# Tuning an antibody against a VRR-NUC domain protein

The target is a VRR-NUC domain protein: MAAQISALISEARLQQDIFTKHWNCYPDERKLLFSVNNNSHNKVKGAMMKSIGVVSGVSDLIYLNPRTVKPQFIELKIESGTQQDHQKDWQQLIESIGFDYYIARSVEDFNEITGLNIK

The starting antibody Fv, numbered sequentially along each chain: VH: EVQLVESGGGLVQPGGSLKLSCAASGFTFKLHQLHWVRQASGKGLEWVGRIRNKFNGGATAYAASMRGRLTISRDDSKNTAFLQMNSLKSDDTAMYYCVILLLLNLGQWGQGTLVTVSS VL: DIVMTQSPLSLSVTPGEPASISCRSSQSLELFDGYNLLEWYLQKPGQSPQPLIYLASNRASGVPDRFSGSGSGTDFTLKIIRVEAEDAGTYYCMQKLDAARTFGQGTRLEIK

This is the structural model for those sequences.
């Protein structure tokens, strides 16, 4: 419990850091990087989210890469973090039809995946 | 244009070793997984193994028939994947292909390199 | 490893007539929510295999609509409603549910 909560906070900080740096470094691409809300903490809210199209396991970030004209699905994990089963399942599905899925553990990983240079 | 070119095939004695190469161009190789598939003359297709990109842990998987005798590796700086084969047997004689998952699954194949295991 | 079994292993068809190929897996290929990770490939003589069907029922880009895939779980079918001369070759099903992919034995389609 405590280790899982600490990991979620650390991943949120990584996501925030990436998003803020991208926002500042690439003003012409601000709408091309965005997050996906996959979380629910109660049964009623979870059922509501599914009814409006929230999909379990979708990556934390989507980047619409203008140089390749392809989406990149980027999951964020801290160094010790691992994928949950529903994340692995979704990754397997989208990769099976030819979409790209990556796990980034740092700003450096994000830059290498996207070809960007956010600082 | 996407290209995959296998090399390193040839004649080898039973018990010997051989290292195949797959040179890639026309796409961002480091962001993709690569598969090896083989086909013996007049026989069906057999999946051999694959290697993921580093943002998916560089994880390898191998067919049960080959497990313990193979190592798949990649050098992203050279856009090249490798298949190291050890303890070769006569029934390993086949055409070996590298395959990349770009749009659909096993959709982009190289021309193949022939491995012949014979005394 | 998941065993893939095709039938028939050989088929001879008059042009314009239908063809049907069966593929059975040793375990369910459903990942979740009805997504079956089963593909069909055609290997024409002297060529590398080309994709036909993905996710059991979706045609790959450029594949004529005379090809269709169906089935779920452990039983899958590829149908060609009017076989043409260019359809000759060997058809393979392949599962990708397991990290260790496996192909069926192949079905050779000949045109009379």
């Amino acid at each position: 419990m405590a280790a899982q909560i600490s990991a979620l906070i650390s991943e949120a900080r990584l996501q925030q850091d990436i998003f803020t740096k991208h926002w500042n470094c690439y003003p012409d691409e601000r709408k091309l990087l965005f997050s996906v809300n996959n979380n629910s903490h109660n049964k009623v809210k979870g059922a509501m989210m599914k009814s409006i199209g929230v999909v379990s396991g979708v990556s934390d970030l989507i980047y619409l890469n203008p140089r390749t004209v392809k989406p990149q699905f980027i999951e964020l994990k801290i160094e010790s973090g691992t994928q949950q089963d529903h994340q692995k399942d979704w990754q397997q599905l989208i990769e099976s039809i030819g979409f790209d899925y990556y796990i980034a553990r740092s700003v450096e990983d994000f830059n290498e995946i996207t070809g960007l240079n956010i600082k | 244009e996407v290209q995959l070119v296998e090399s390193g095939g040839g004649l080898v004695q039973p018990g010997g070793s051989l290292k195949l190469s797959c040179a890639a161009s026309g796409f961002t190789f480091k962001l993709h997984q690569l598969h090896w598939v083989r086909q013996a003359s007049g026989k069906g297709l057999e999946w051999v193994g694959r290697i993921r990109n580093k943002f998916n842990g560089g994880a390898t998987a191998y067919a049960a028939s080959m497990r313990g005798r193979l190592t798949i590796s990649r050098d992203d700086s050279k856009n090249t994947a490798f298949l190291q084969m050890n303890s070769l047997k006569s029934d390993d004689t086949a055409m070996y292909y590298c395959v990349i998952l770009l749009l659909l699954n096993l959709g982009q194949w190289g021309q193949g390199t022939l491995v012949t295991v014979s005394s | 490893d998941i065993v893939m079994t095709q039938s028939p292993l050989s088929l001879s068809v008059t042009p314009g007539e239908p063809a049907s190929i069966s593929c059975r897996s040793s375990q369910s290929l459903e990942l979740f929510d009805g997504y079956n990770l089963l593909e069909w490939y055609l290997q024409k003589p002297g060529q590398s295999p080309q994709p036909l069907i993905y996710l059991a029922s979706n045609r790959a880009s450029g594949v004529p609509d005379r090809f269709s895939g169906s089935g779920s779980g452990t039983d899958f079918t590829l149908k060609i409603i009017r076989v043409e001369a260019e359809d000759a070759g060997t058809y393979y099903c392949m599962q990708k549910l397991d990290a260790a992919r496996t192909f069926g034995q192949g079905t050779r389609l000949e045109i009379k």

All structures and binding effects here are computed, and would need confirming by experiment.

## Light-chain loops at target Gln92

The first candidate makes the swap light L97I in CDR-L3, where the backbone of Leu97 hydrogen-bonds to target Gln92. Does it gain or lose affinity compared with the starting design, our parent?

Prediction: Neither; affinity is about the same. Ile97 keeps the bond, probably because a backbone contact asks little of the side chain. The parent stays.

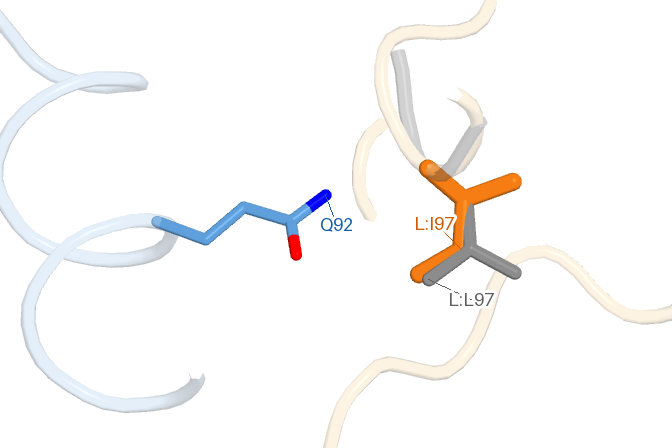
Light L97I beside target Gln92, with the old side chain gray, the new one orange and target residues blue. The close-ups each come from a single predicted structure, whose polar contacts are dashed; the text goes by what most predictions agree on, which may be fewer bonds.

The next candidate combines light L97I with light L31G. Leu31, in CDR-L1, rests against target Asp89, Gln92 and Leu93. Would you expect the pair to destabilise the complex?

Prediction: Yes, it is likely destabilised, and severely. No reliable bound arrangement emerges, and the pair is dropped. Since L97I alone was tolerated, the likely cause is Gly31, which removes a hydrophobic side chain and may loosen the loop.

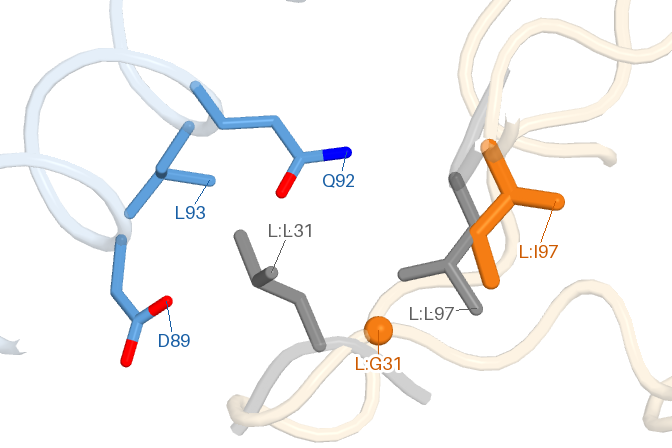
Light L31G and L97I with target Asp89, Gln92 and Leu93.

## The heavy-chain loops

Heavy F55H changes a CDR-H2 ring that nestles against target Tyr102, Asp109, Glu112 and Ile113, while its backbone bonds to that of Ile103. Will the target be bound less tightly?

Prediction: Yes, less tightly. His55 keeps those contacts and adds a hydrogen bond to Glu112, but heavy Lys30 loses its salt bridge there, and heavy Asn56 trades the target's Tyr101 backbone for Glu95. A more polar ring may suit Tyr102 and Ile113 less well, and Phe55 stays.

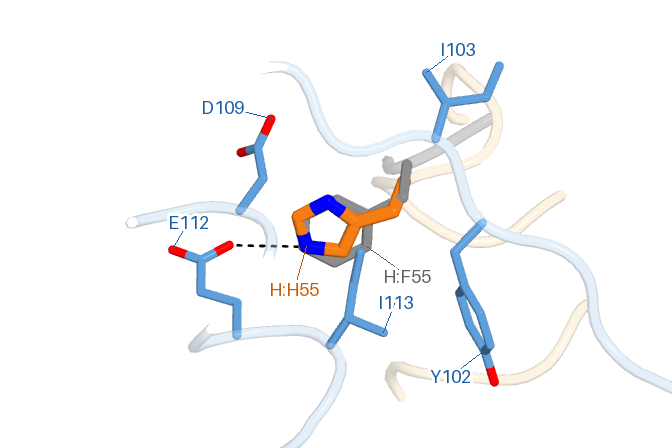
Heavy F55H among target Tyr102, Ile103, Asp109, Glu112 and Ile113.

Heavy L103G removes a CDR-H3 side chain that leans on target Lys70. Is this an improvement for binding?

Prediction: Yes, an improvement, and the new parent. Gly103 only grazes target Lys70, Ile97 and Gly98, and heavy Lys30 loses its salt bridge to Glu112. The contacts don't explain the gain; perhaps leucine crowded the loop.

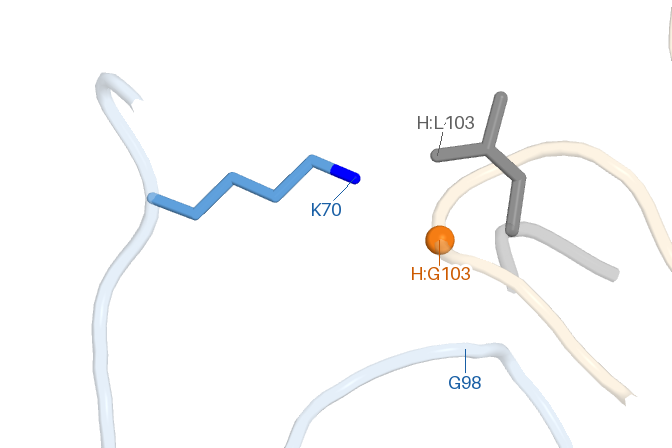
Heavy L103G near target Lys70 and Gly98.

## Around the target's Asp89–Ile97 helix

Light K96S shortens a CDR-L3 residue that lies against target Ser96 and bonds through its backbone to Gln92. Does the binder become less sticky?

Prediction: Yes, less sticky, so the swap is discarded. The backbone bond survives, but the packing against target Ser96 disappears, even as heavy Lys30 regains its salt bridge. Serine is probably too short to stand in for lysine.

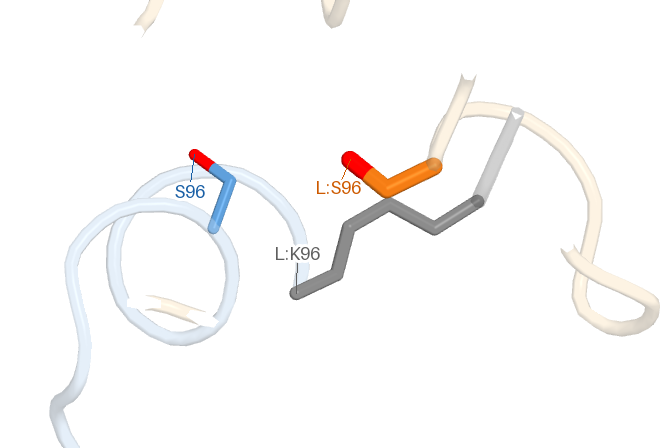
Light K96S beside target Ser96.

Light L37V trims a CDR-L1 leucine that touches target Gln92. Does this candidate gain or lose affinity?

Prediction: It loses affinity, and the parent stays. Val37 leaves Gln92 and only brushes target Ser96, suggesting that it lacks the reach in this parent. The heavy Lys30 salt bridge returns without making up the difference.

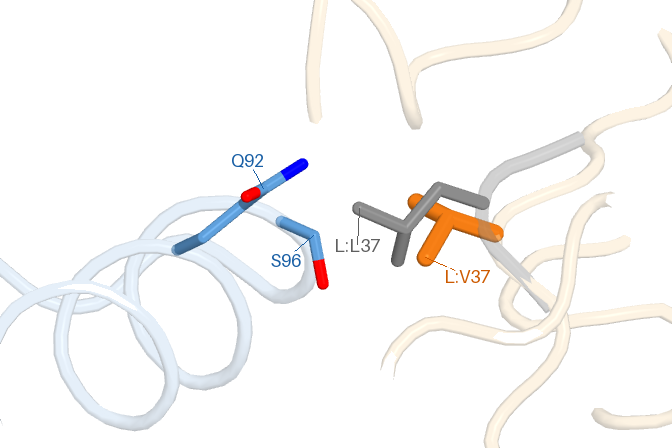
Light L37V with target Gln92 and Ser96.

Now heavy K30R joins light F32S. Heavy Lys30, in CDR-H1, currently just skims target Glu112, while light Phe32, in CDR-L1, covers Asp89 and Leu93. Would you expect the pair to destabilise the complex?

Prediction: Yes, it is likely destabilised, and neither swap is kept. Arg30 hydrogen-bonds to the Glu112 backbone, Ser32 bonds to Asp89, and heavy Leu104 meets target Ile97. The ring's contact with Leu93 is gone, but either swap could be responsible.

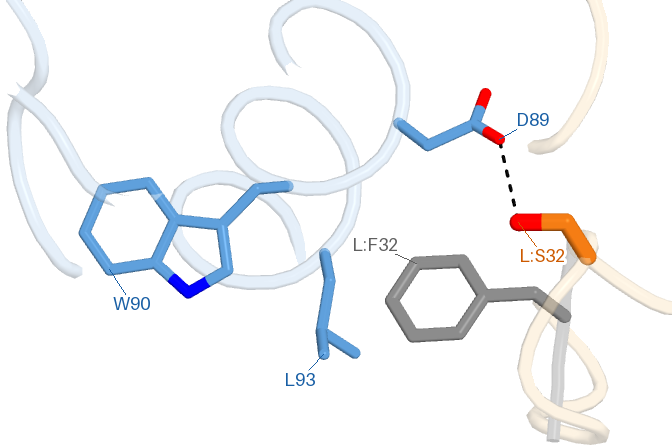
Light F32S near target Asp89, Trp90 and Leu93.

Light Y54I replaces a framework tyrosine that sits against target Ile97. Will the target be bound less tightly?

Prediction: No, about equally tightly. Ile54 still meets Ile97, so hydrophobic bulk seems sufficient without an aromatic ring. The parent keeps its tyrosine.

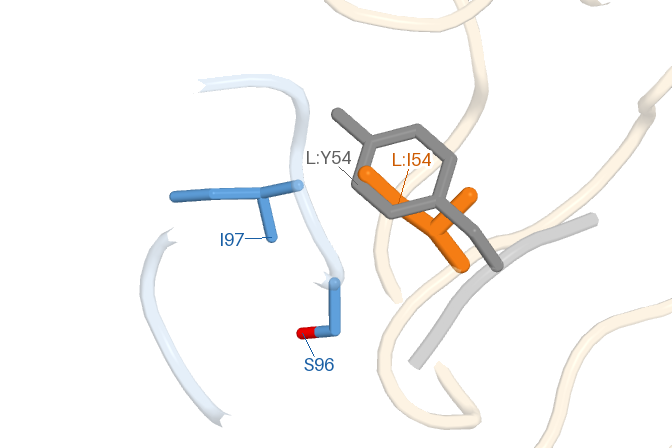
Light Y54I beside target Ser96 and Ile97.

The next candidate pairs heavy L104A with light L37V. Heavy Leu104, in CDR-H3, has no consistent target contact in this parent, and light Leu37 touches Gln92. Is the pair an improvement for binding?

Prediction: Yes, an improvement, and both swaps enter the parent. Ala104 settles against target Ile97, while Val37 again only brushes Ser96. Light Leu55 shifts from target Leu93 to Ser96, which light Lys96 stops packing against. Heavy Lys30 regains its salt bridge, and heavy Leu31 loses its backbone bond to target Tyr102.

Because L37V alone was unfavorable, the alanine probably drives the gain, perhaps by letting the loop fit more snugly. It was never tried alone, though, and the swaps may depend on each other.

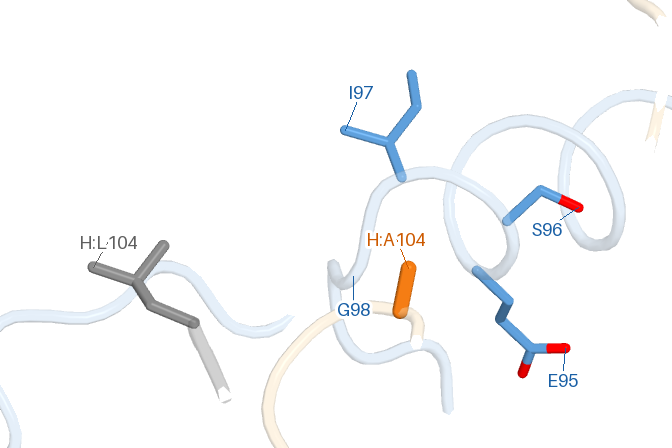
Heavy L104A near target Glu95, Ser96, Ile97 and Gly98, with the old binder laid onto the new pose.

## The strand carrying target Tyr102

Heavy N53D puts a negative charge on a CDR-H2 residue that rests on target Tyr102. Does the binder become less sticky?

Prediction: No, it becomes stickier, and this is the new parent. Asp53 stays on Tyr102, and heavy Leu31 recovers its backbone bond to that residue. Sitting between heavy Arg52 and Lys54, the aspartate may help steady the loop.

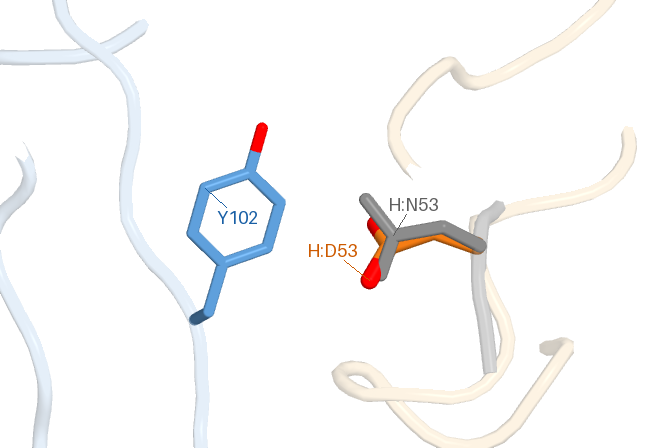
Heavy N53D against target Tyr102.

Heavy D53R reverses that charge beside target Tyr102. It comes with light L97G, at the residue whose backbone bonds to target Gln92. Does this candidate gain or lose affinity?

Prediction: It loses a great deal of affinity and is dropped. Arg53 keeps Tyr102, forms salt bridges with target Glu95 and Asp100, and bonds to the Tyr101 backbone. However, Gly97 makes no lasting contact, light Leu31 and Phe32 leave target Leu93, and heavy Leu31 loses its backbone bond. The new salt bridges apparently cannot offset these losses, and neither swap can be singled out.

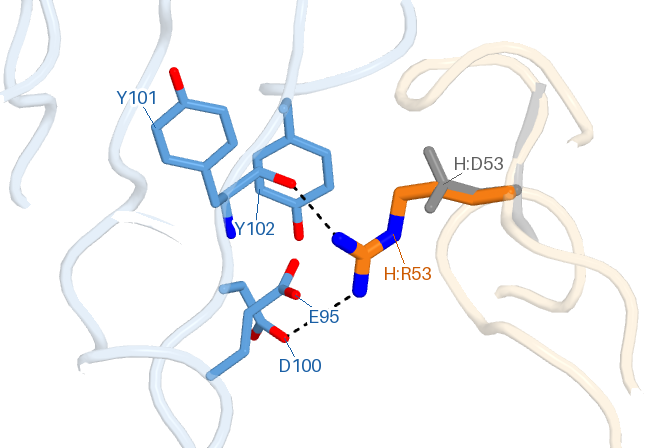
Heavy D53R with target Glu95, Asp100, Tyr101 and Tyr102.

Heavy L31V shortens a CDR-H1 residue that packs against target Tyr102 and Ile113 and bonds to Tyr102 through its backbone. Would you expect it to destabilise the complex?

Prediction: Yes, it is likely destabilised, so leucine stays. Val31 keeps the same contacts, which leaves the loss unexplained. Its shorter side chain may fill the space less well.

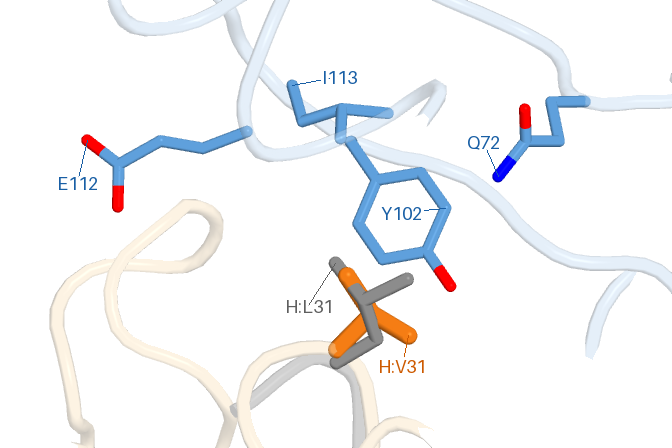
Heavy L31V among target Gln72, Tyr102, Glu112 and Ile113.

Heavy D53L makes the residue resting on target Tyr102 hydrophobic. Will the target be bound less tightly?

Prediction: Yes, far less tightly, and Asp53 stays. Leu53 still touches Tyr102, but heavy Leu31 loses its backbone bond and heavy Lys30 stops packing against target Glu112. A short polar residue may be needed to position the neighboring loops.

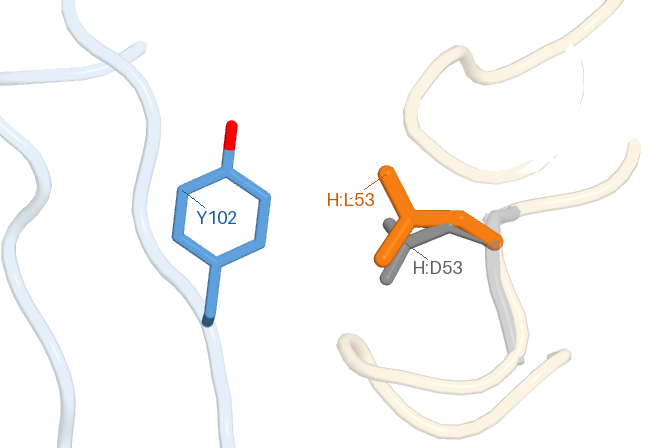
Heavy D53L beside target Tyr102.

## CDR-L1 at target Asp89

This candidate carries light F32S alone, removing the ring that covers target Asp89 and Leu93. Is it an improvement for binding?

Prediction: No, it's on par, and the parent stays. Ser32 hardly reaches Asp89, so the ring seems dispensable here. That casts suspicion on heavy K30R in the earlier pair, although the parent has since changed.

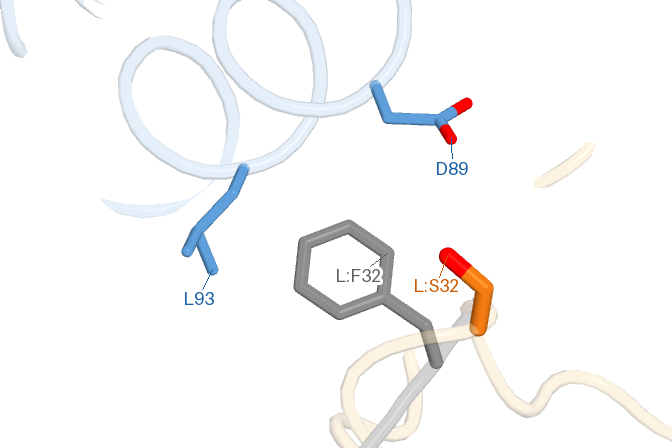
Light F32S near target Asp89 and Leu93.

## What the target wants

The best design carries heavy N53D, L103G and L104A plus light L37V. It is predicted to bind far better than the start, with a confidently modelled interface.

Its sequence: VH: EVQLVESGGGLVQPGGSLKLSCAASGFTFKLHQLHWVRQASGKGLEWVGRIRDKFNGGATAYAASMRGRLTISRDDSKNTAFLQMNSLKSDDTAMYYCVILLGANLGQWGQGTLVTVSS VL: DIVMTQSPLSLSVTPGEPASISCRSSQSLELFDGYNVLEWYLQKPGQSPQPLIYLASNRASGVPDRFSGSGSGTDFTLKIIRVEAEDAGTYYCMQKLDAARTFGQGTRLEIK

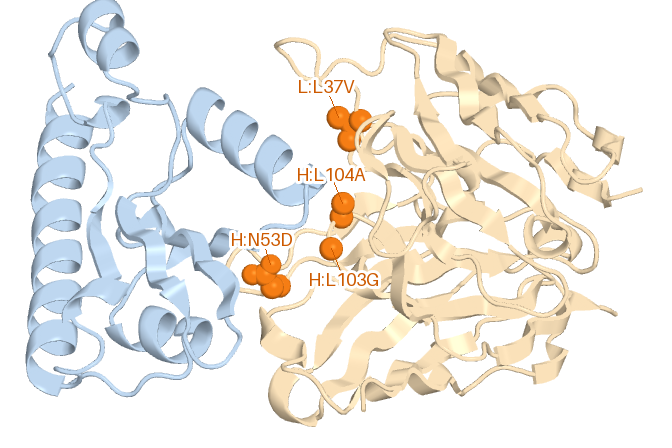
The final complex, with the target pale blue, the binder pale orange and side chains that differ from the start as orange spheres.

Around target Tyr102 and Ile113, the predictions favor hydrophobic heavy Leu31 and Phe55, with a short, acidic residue at heavy 53. Heavy Lys30, Arg52 and Lys54 supply positive charges for target Glu112 and Glu95, though their necessity was never tested singly.

Along the helix, the predictions favor keeping light Leu31 against target Leu93 and a long side chain at light 96. Near target Ile97, they favor small residues at heavy 103 and 104, the latter tried only alongside light Val37. Light 54 and 97 tolerate isoleucine, and light 32 tolerates serine in the final design.

They argue against shrinking either chain's Leu31, histidine at heavy 55, leucine at heavy 53, and choosing a swap merely because it adds hydrogen bonds or salt bridges.